# Side-chain swaps in a nanobody against a Dactylosporangium anti-sigma factor antagonist

The starting design was a 118-residue nanobody modelled against a mostly helical face of the anti-sigma factor antagonist from Dactylosporangium. The structures and binding effects described here, however plausible, were computed and not measured.

Target: MTIGEERDTASLFVTADAAGGDTVVLTVSGEVDYETAPELRAAVLGAIEPHPAGVVLDLAGLRFMDSSGLGVIVGGWQRAQQADVRYVLRRVPPVIAEQFEMTGLDKVFTFADDQDDASAA

Starting nanobody: QVKLEESGGGLVQAGGSLRLSCAASGSVSSIDYVGWFRQAPGKEREFVADIELAMDSTYYADSVKGRFTIYRDNYKNTVYLQMNSLKPEDTAVYYCNAFAVASLKTYWGQGTQVTVSS

In silico complex, binder last:
């Protein structure tokens, strides 16, 4: 039997945290689709608006993204470019990374490599 | 190829209202976002508001929230910026901007002057 459409958990969860170097980290969890894309967009644009030195999208918890989600991430990139804000993706799950590769966005976006920071020393 | 034509600028007294229009022509079906930026004398161009066309999802800069409303007319390929409770600080050239996600292309209009006198 189906319990109603009310649920205790959202299908998308985004948190913003300050990090060193005047950087905002957005941690994205769950699923981005047509219904949740506006919420992600508001979080991304809200992080860019104060003109921090950088915005980091942490995608480790992102389980699914359709074309609406992809459009939000690209739109954020364009707005960060216009605002002179560094826009970096990190901890991209393999299935999401494949979407970037198939669309050529792997050549457009900047990606953080957790080991590069440790090994560059 | 997309062309943007702004209109509706002019001179208005503080507290007044204006409505800007941005008419798009050309390959308009490829456009995902349409919005407005402004540039006051001696300042950098700053974001004002935009609308994501698939869902009519809007976003406003804090400085205009509650006073400005962005909306579109599906029949005319036109996006409007209704500007209420105008202040002298809103004086600027207003530029329409459009973005096509699939092509990564950004389009700009030539701008329309808005002057708010005290």

Numbering is sequential along each chain and follows no antibody scheme. In the nanobody's CDR2, D50 formed salt bridges with target R41 and R79, M55 lay against target Y34, and Y59 reached target L45 and E49. Y33 in CDR1 met target R41 and G71. In CDR3, F99 and V101 flanked target V74, while L104 rested on target W77, L105 and V108. Framework residues F37, F47 and D62 contacted target Q82, R79 and E49, respectively.

Each mutant was built from and compared with the reference, the best design up to that point.

## T to P at position 106

This CDR3 swap was predicted to be very harmful. The threonine had only grazed target Q78 and Q82, yet the mutant could not be placed reliably on the target. Proline restricts the backbone and may have distorted the loop.

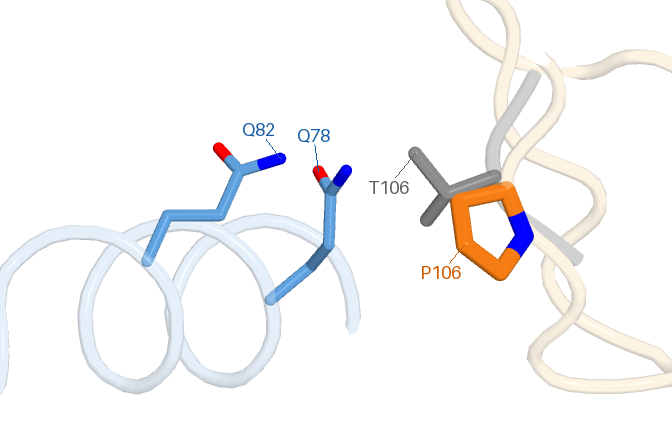
T to P at position 106, with the old side chain gray, the new one orange, and target Q78 and Q82 blue. In every panel, a dashed line is a polar contact in that particular model; the description keeps to bonds found in a majority of the models.

## T to F at position 106

Phenylalanine at the same site was predicted to destabilize the complex greatly. No dependable binding mode emerged. A large ring may fit poorly beside target Q78 and Q82, although the threonine's faint contacts did not explain so large a loss.

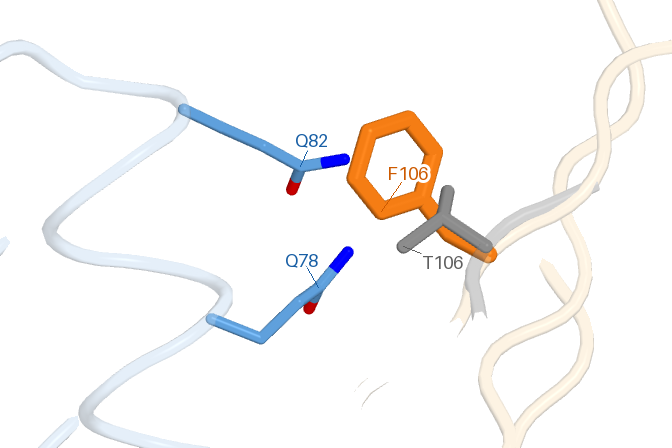
T to F at position 106, overlaid on the reference pose near target Q78 and Q82.

## Y to R at position 33

Arginine in this CDR1 position was predicted to be harmful. The tyrosine had leaned on target R41 and hydrogen-bonded to the backbone of target G71. Arginine traded both for a hydrogen bond to target Q78, and its positive charge probably sat poorly near target R41 and R79.

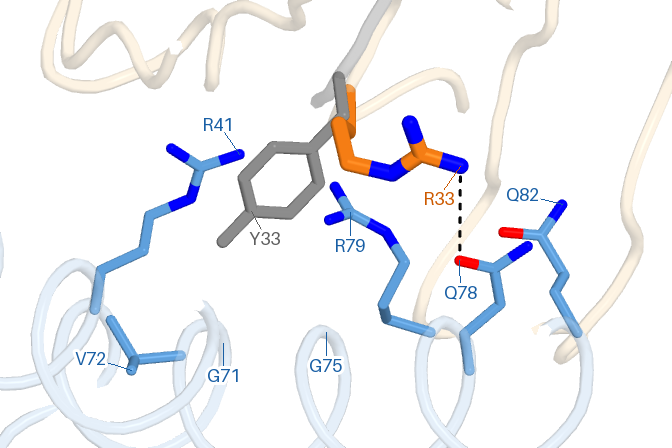
Y to R at position 33, among target residues including R41, G71, Q78 and R79.

## M to D at position 55

The prediction for aspartate here in CDR2 was strongly destabilizing. Methionine had lain against target Y34, whereas the mutant had no well-defined placement. A short, charged side chain may be unable to keep that contact, and is costly to shield from water.

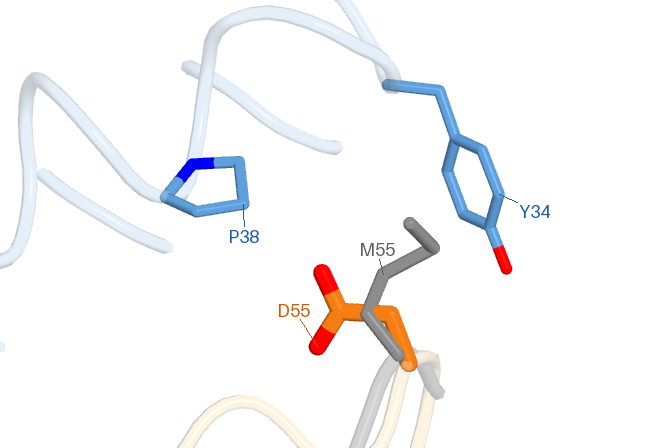
M to D at position 55, overlaid on the reference pose near target Y34 and P38.

## Y to A at position 59

Trimming this tyrosine to alanine was predicted to do great harm. It had covered target L45 and hydrogen-bonded to target E49. A methyl group offers little reach and no hydrogen bond, which probably explains why the modelled complex became uncertain.

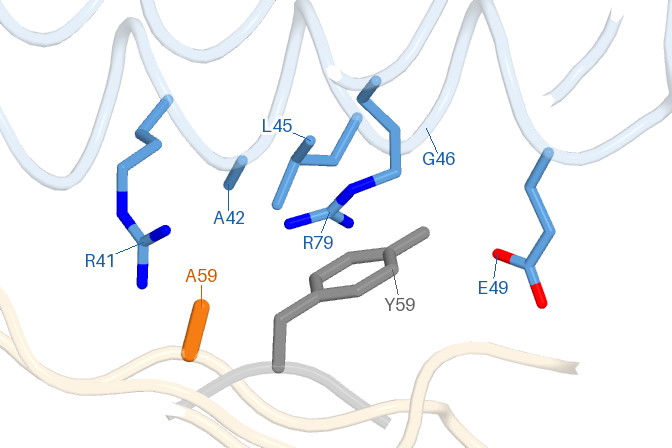
Y to A at position 59, with target A42, L45, G46 and E49 among the residues drawn.

## L to I at position 104

Isoleucine at this CDR3 site was predicted to be highly destabilizing. Leucine had fitted against the hydrophobic patch of target W77, L105 and V108, but its isomer gave no trustworthy pose. Isoleucine branches closer to the backbone, so shape appeared to matter as well as hydrophobicity.

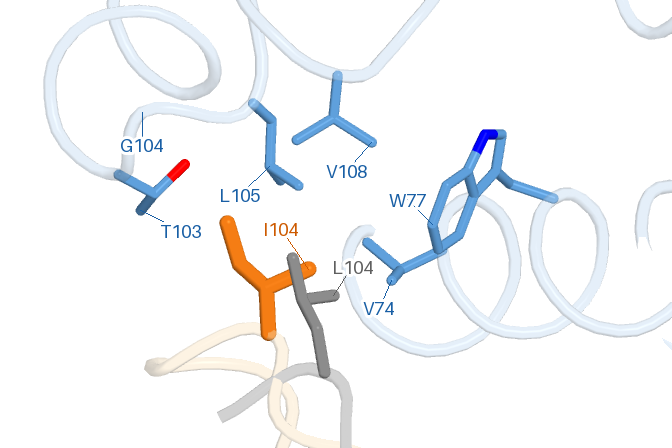
L to I at position 104, beside the target patch around W77, L105 and V108.

## N to L at position 97

This swap at the base of CDR3 came out as very harmful in the prediction. The asparagine had made only marginal contact with target Q78 and Q82, yet leucine left the nanobody's position unresolved. The contacts did not account for the result.

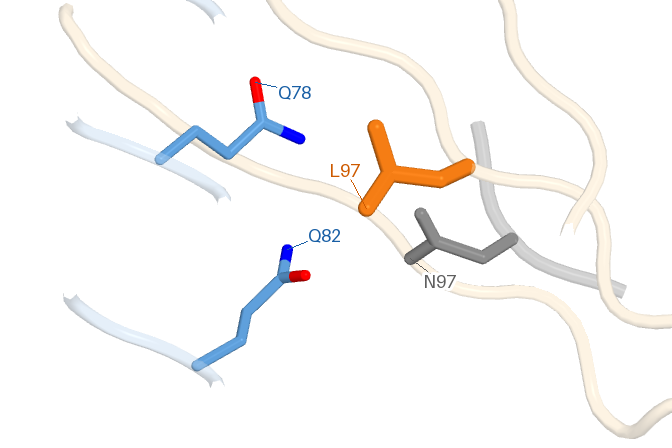
N to L at position 97, near target Q78 and Q82.

## Y to N at position 59

Asparagine was predicted to destabilize the complex severely. As with alanine, no reliable arrangement was found. Although it can form hydrogen bonds, asparagine is probably too short to lie on target L45 and reach target E49 as tyrosine did.

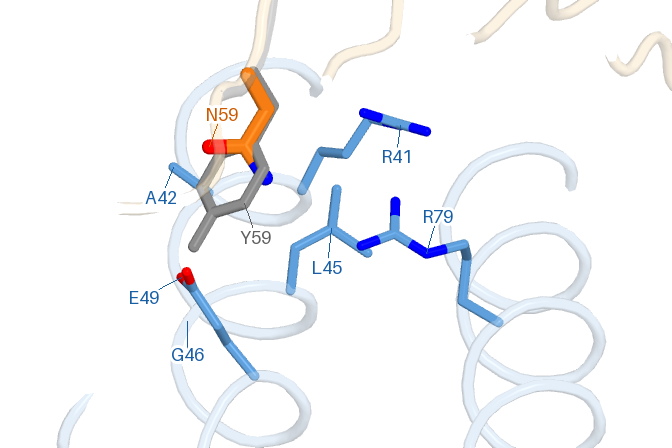
Y to N at position 59, overlaid on the reference pose around target L45 and E49.

## D to T at position 50

Threonine in place of this aspartate was predicted to be very harmful. The swap removed the charge that had paired with target R41 and R79, and the mutant found no convincing fit. Those salt bridges therefore seemed to anchor CDR2.

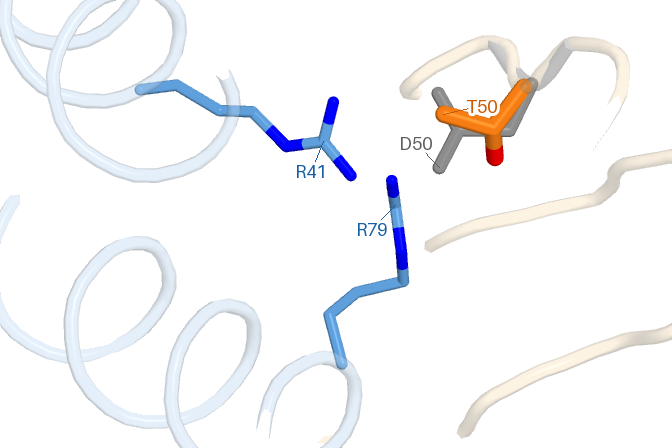
D to T at position 50, overlaid on the reference pose with target R41 and R79.

## M to Q at position 55

Glutamine was predicted to stabilize the complex greatly. It kept methionine's contact with target Y34, added a hydrogen bond to that residue's backbone and reached target P38. Nanobody S57 also settled against P38.

Unlike aspartate, glutamine is neutral and about as long as methionine, so it probably preserved the reach while offering an amide to the backbone of the target loop. This mutant replaced the starting design as the reference.

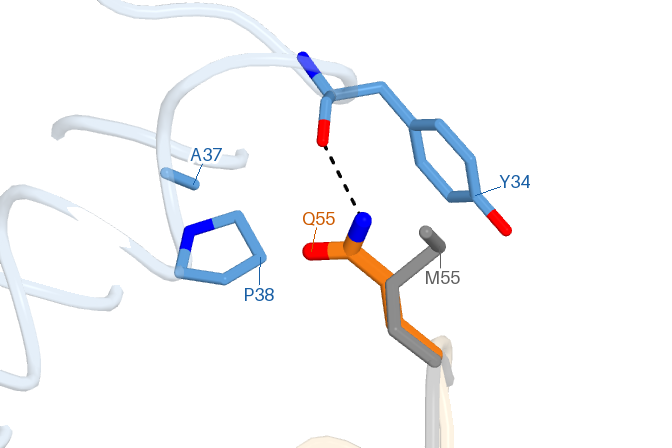
M to Q at position 55, with target Y34, A37 and P38.

## F to M at position 99

A large destabilization was predicted for methionine at this CDR3 position. It touched target V74, G75 and Q78, just as phenylalanine had, but contacts shifted elsewhere. Nanobody Y33 gained contacts with target G71 and V72, and nanobody N97 a hydrogen bond to target Q78. Meanwhile, nanobody Q55 and S57 left target P38, and Y59 lost its hydrogen bond to target E49. The rigid ring may have held the nanobody in an orientation that suited CDR2.

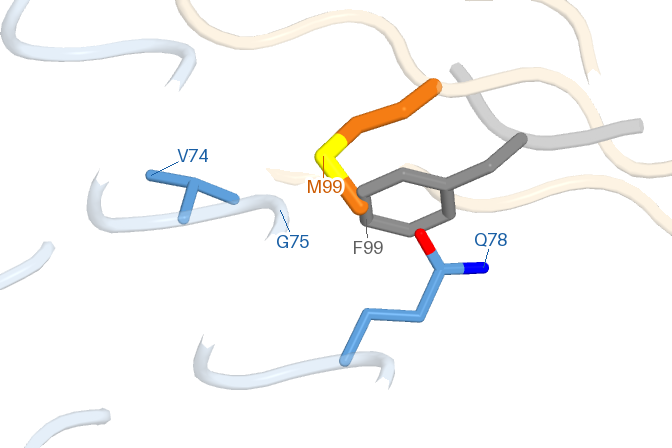
F to M at position 99, against target V74, G75 and Q78.

## V to L at position 101

Lengthening this valine to leucine was predicted to be strongly harmful. Both residues contacted target G71 and V74, but nanobody S57 lost touch with target P38, and nanobody T106 lost the hydrogen bond to target Q78 that it made in the current reference. Glycine lets a partner approach a helix closely, so extra bulk may have displaced the nanobody.

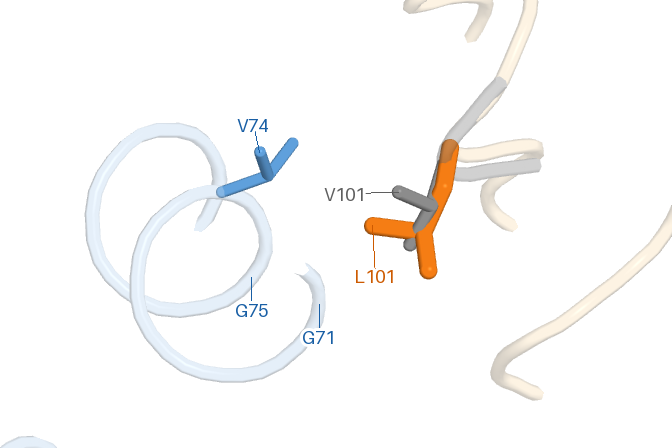
V to L at position 101, against target G71, V74 and G75.

## D to N at position 50

Asparagine here was predicted to destabilize the complex sharply. The aspartate had bridged target R41 and R79, and its neutral counterpart yielded no credible pose. Because the two are nearly the same shape, the result pointed to a need for negative charge, in agreement with the threonine mutant.

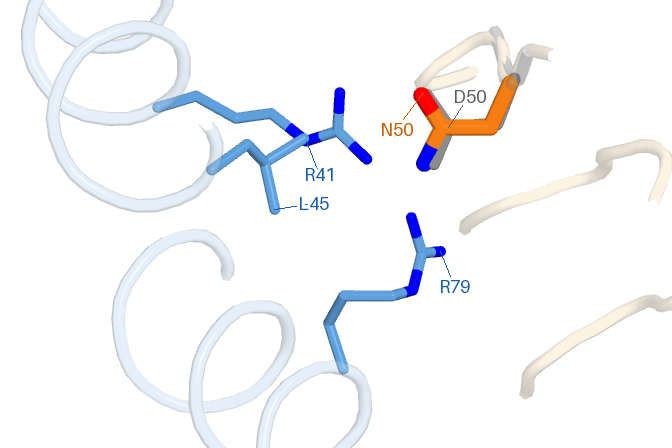
D to N at position 50, overlaid on the reference pose with target R41, L45 and R79.

## S to D at position 57

This CDR2 swap was predicted to be helpful. Aspartate retained the serine's contact with target P38 and added a salt bridge to target R41, while nanobody E52 also came to rest against R41. A further carboxylate probably complemented this basic part of the target. The mutant, carrying Q55 and D57, became the reference.

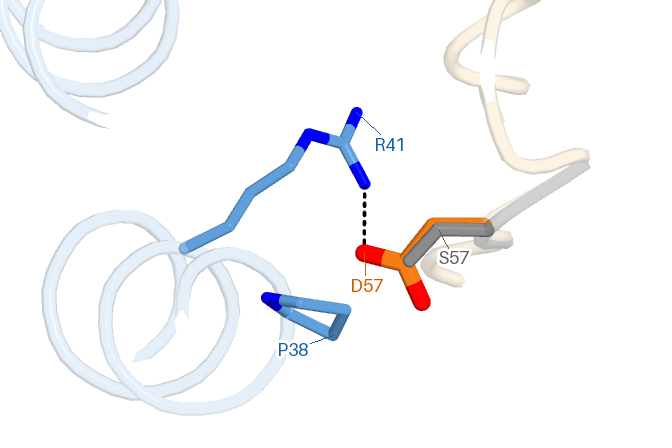
S to D at position 57, with target P38 and R41.

## D to E at position 50

Glutamate was predicted to be harmful, though less so than the neutral replacements had been against their references. It kept the salt bridges to target R41 and R79, so the contacts alone did not explain the loss. The extra methylene may have forced a poorer geometry.

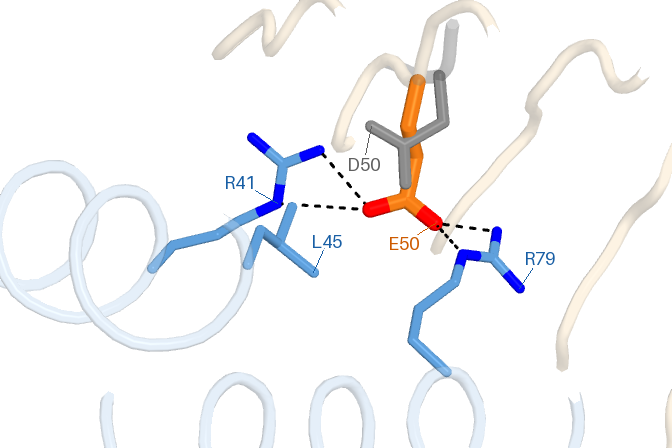
D to E at position 50, with target R41, L45 and R79.

## E to F at position 52

Phenylalanine at this CDR2 site was predicted to stabilize the complex. The glutamate had lain against target R41 without forming a salt bridge. The ring kept that contact and extended to target G71 and V72, probably covering nonpolar surface at little electrostatic cost. F52 was carried forward with Q55 and D57 in the new reference.

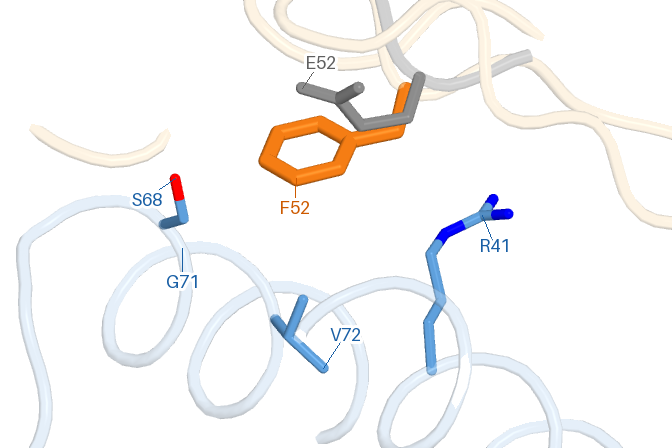
E to F at position 52, with target R41, S68, G71 and V72.

## T to L at position 106

With leucine here, the predicted effect was very harmful. The threonine's hydrogen bond to target Q78 gave way to a glancing contact. Proline, phenylalanine and leucine all lack its hydroxyl, suggesting a preference for a small polar residue, although that bond was absent from the starting design.

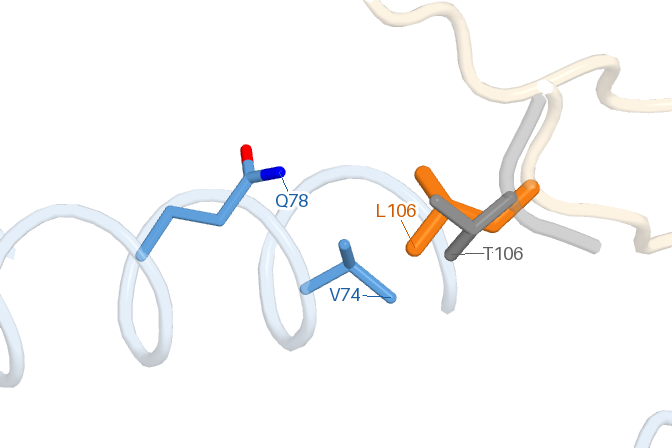
T to L at position 106, with the reference nanobody overlaid on the mutant's pose near target V74 and Q78.

## L to Y at position 104

Tyrosine was predicted to destabilize the complex markedly. Leucine's fit against target W77, L105 and V108 was replaced by an uncertain placement of the whole nanobody. Taken with the isoleucine mutant, this suggested a patch that is selective for leucine's size and shape.

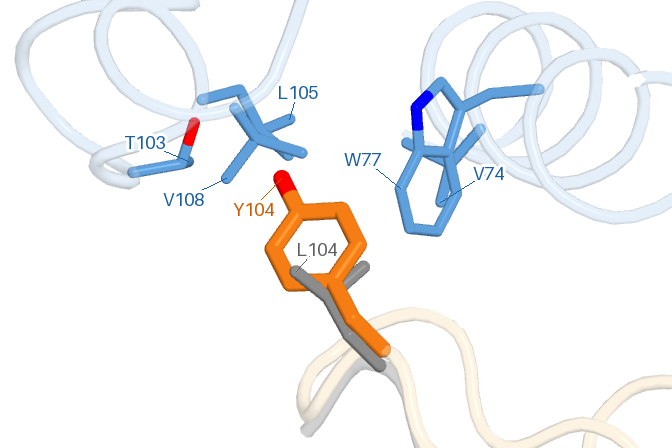
L to Y at position 104, overlaid on the reference pose around target W77, L105 and V108.

## The final design and what the target favored

The best design combined three CDR2 swaps: M to Q at position 55, S to D at position 57 and E to F at position 52. It was predicted to form a far more stable complex than the starting design, and its interface was modelled with confidence.

Final nanobody: QVKLEESGGGLVQAGGSLRLSCAASGSVSSIDYVGWFRQAPGKEREFVADIFLAQDDTYYADSVKGRFTIYRDNYKNTVYLQMNSLKPEDTAVYYCNAFAVASLKTYWGQGTQVTVSS

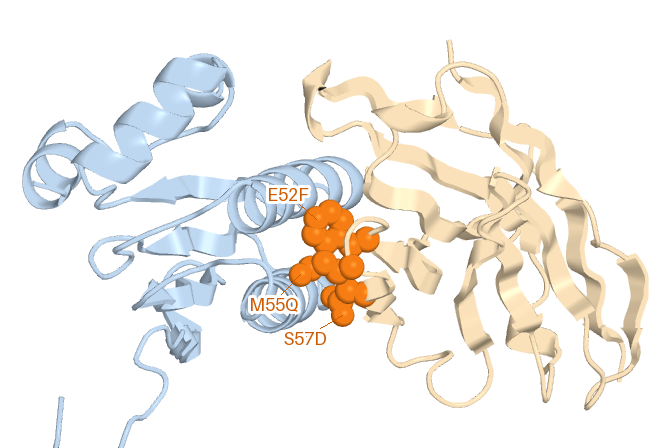
The final complex, with the target pale blue, the nanobody pale orange and the side chains that differ from the start as orange spheres.

Around target R41 and R79, the predictions favored acidic and aromatic nanobody residues: aspartate at 50 to bridge both arginines, another at 57 to pair with R41, and the rings of Y33 and F52 between target R41 and G71. They also favored a long, neutral amide at 55 for the target Y34 backbone, and tyrosine at 59 to span target L45 and E49. In CDR3, they preferred the original hydrophobic shapes of F99, V101 and L104, with T106 hydrogen-bonding to target Q78.

The predictions argued against neutralizing or lengthening nanobody D50, placing arginine at 33 or aspartate at 55, shortening Y59, and making N97 or T106 nonpolar. Even conservative swaps in the hydrophobic part of CDR3 were predicted to be very harmful, in some cases with their local contacts intact and losses appearing elsewhere in the interface.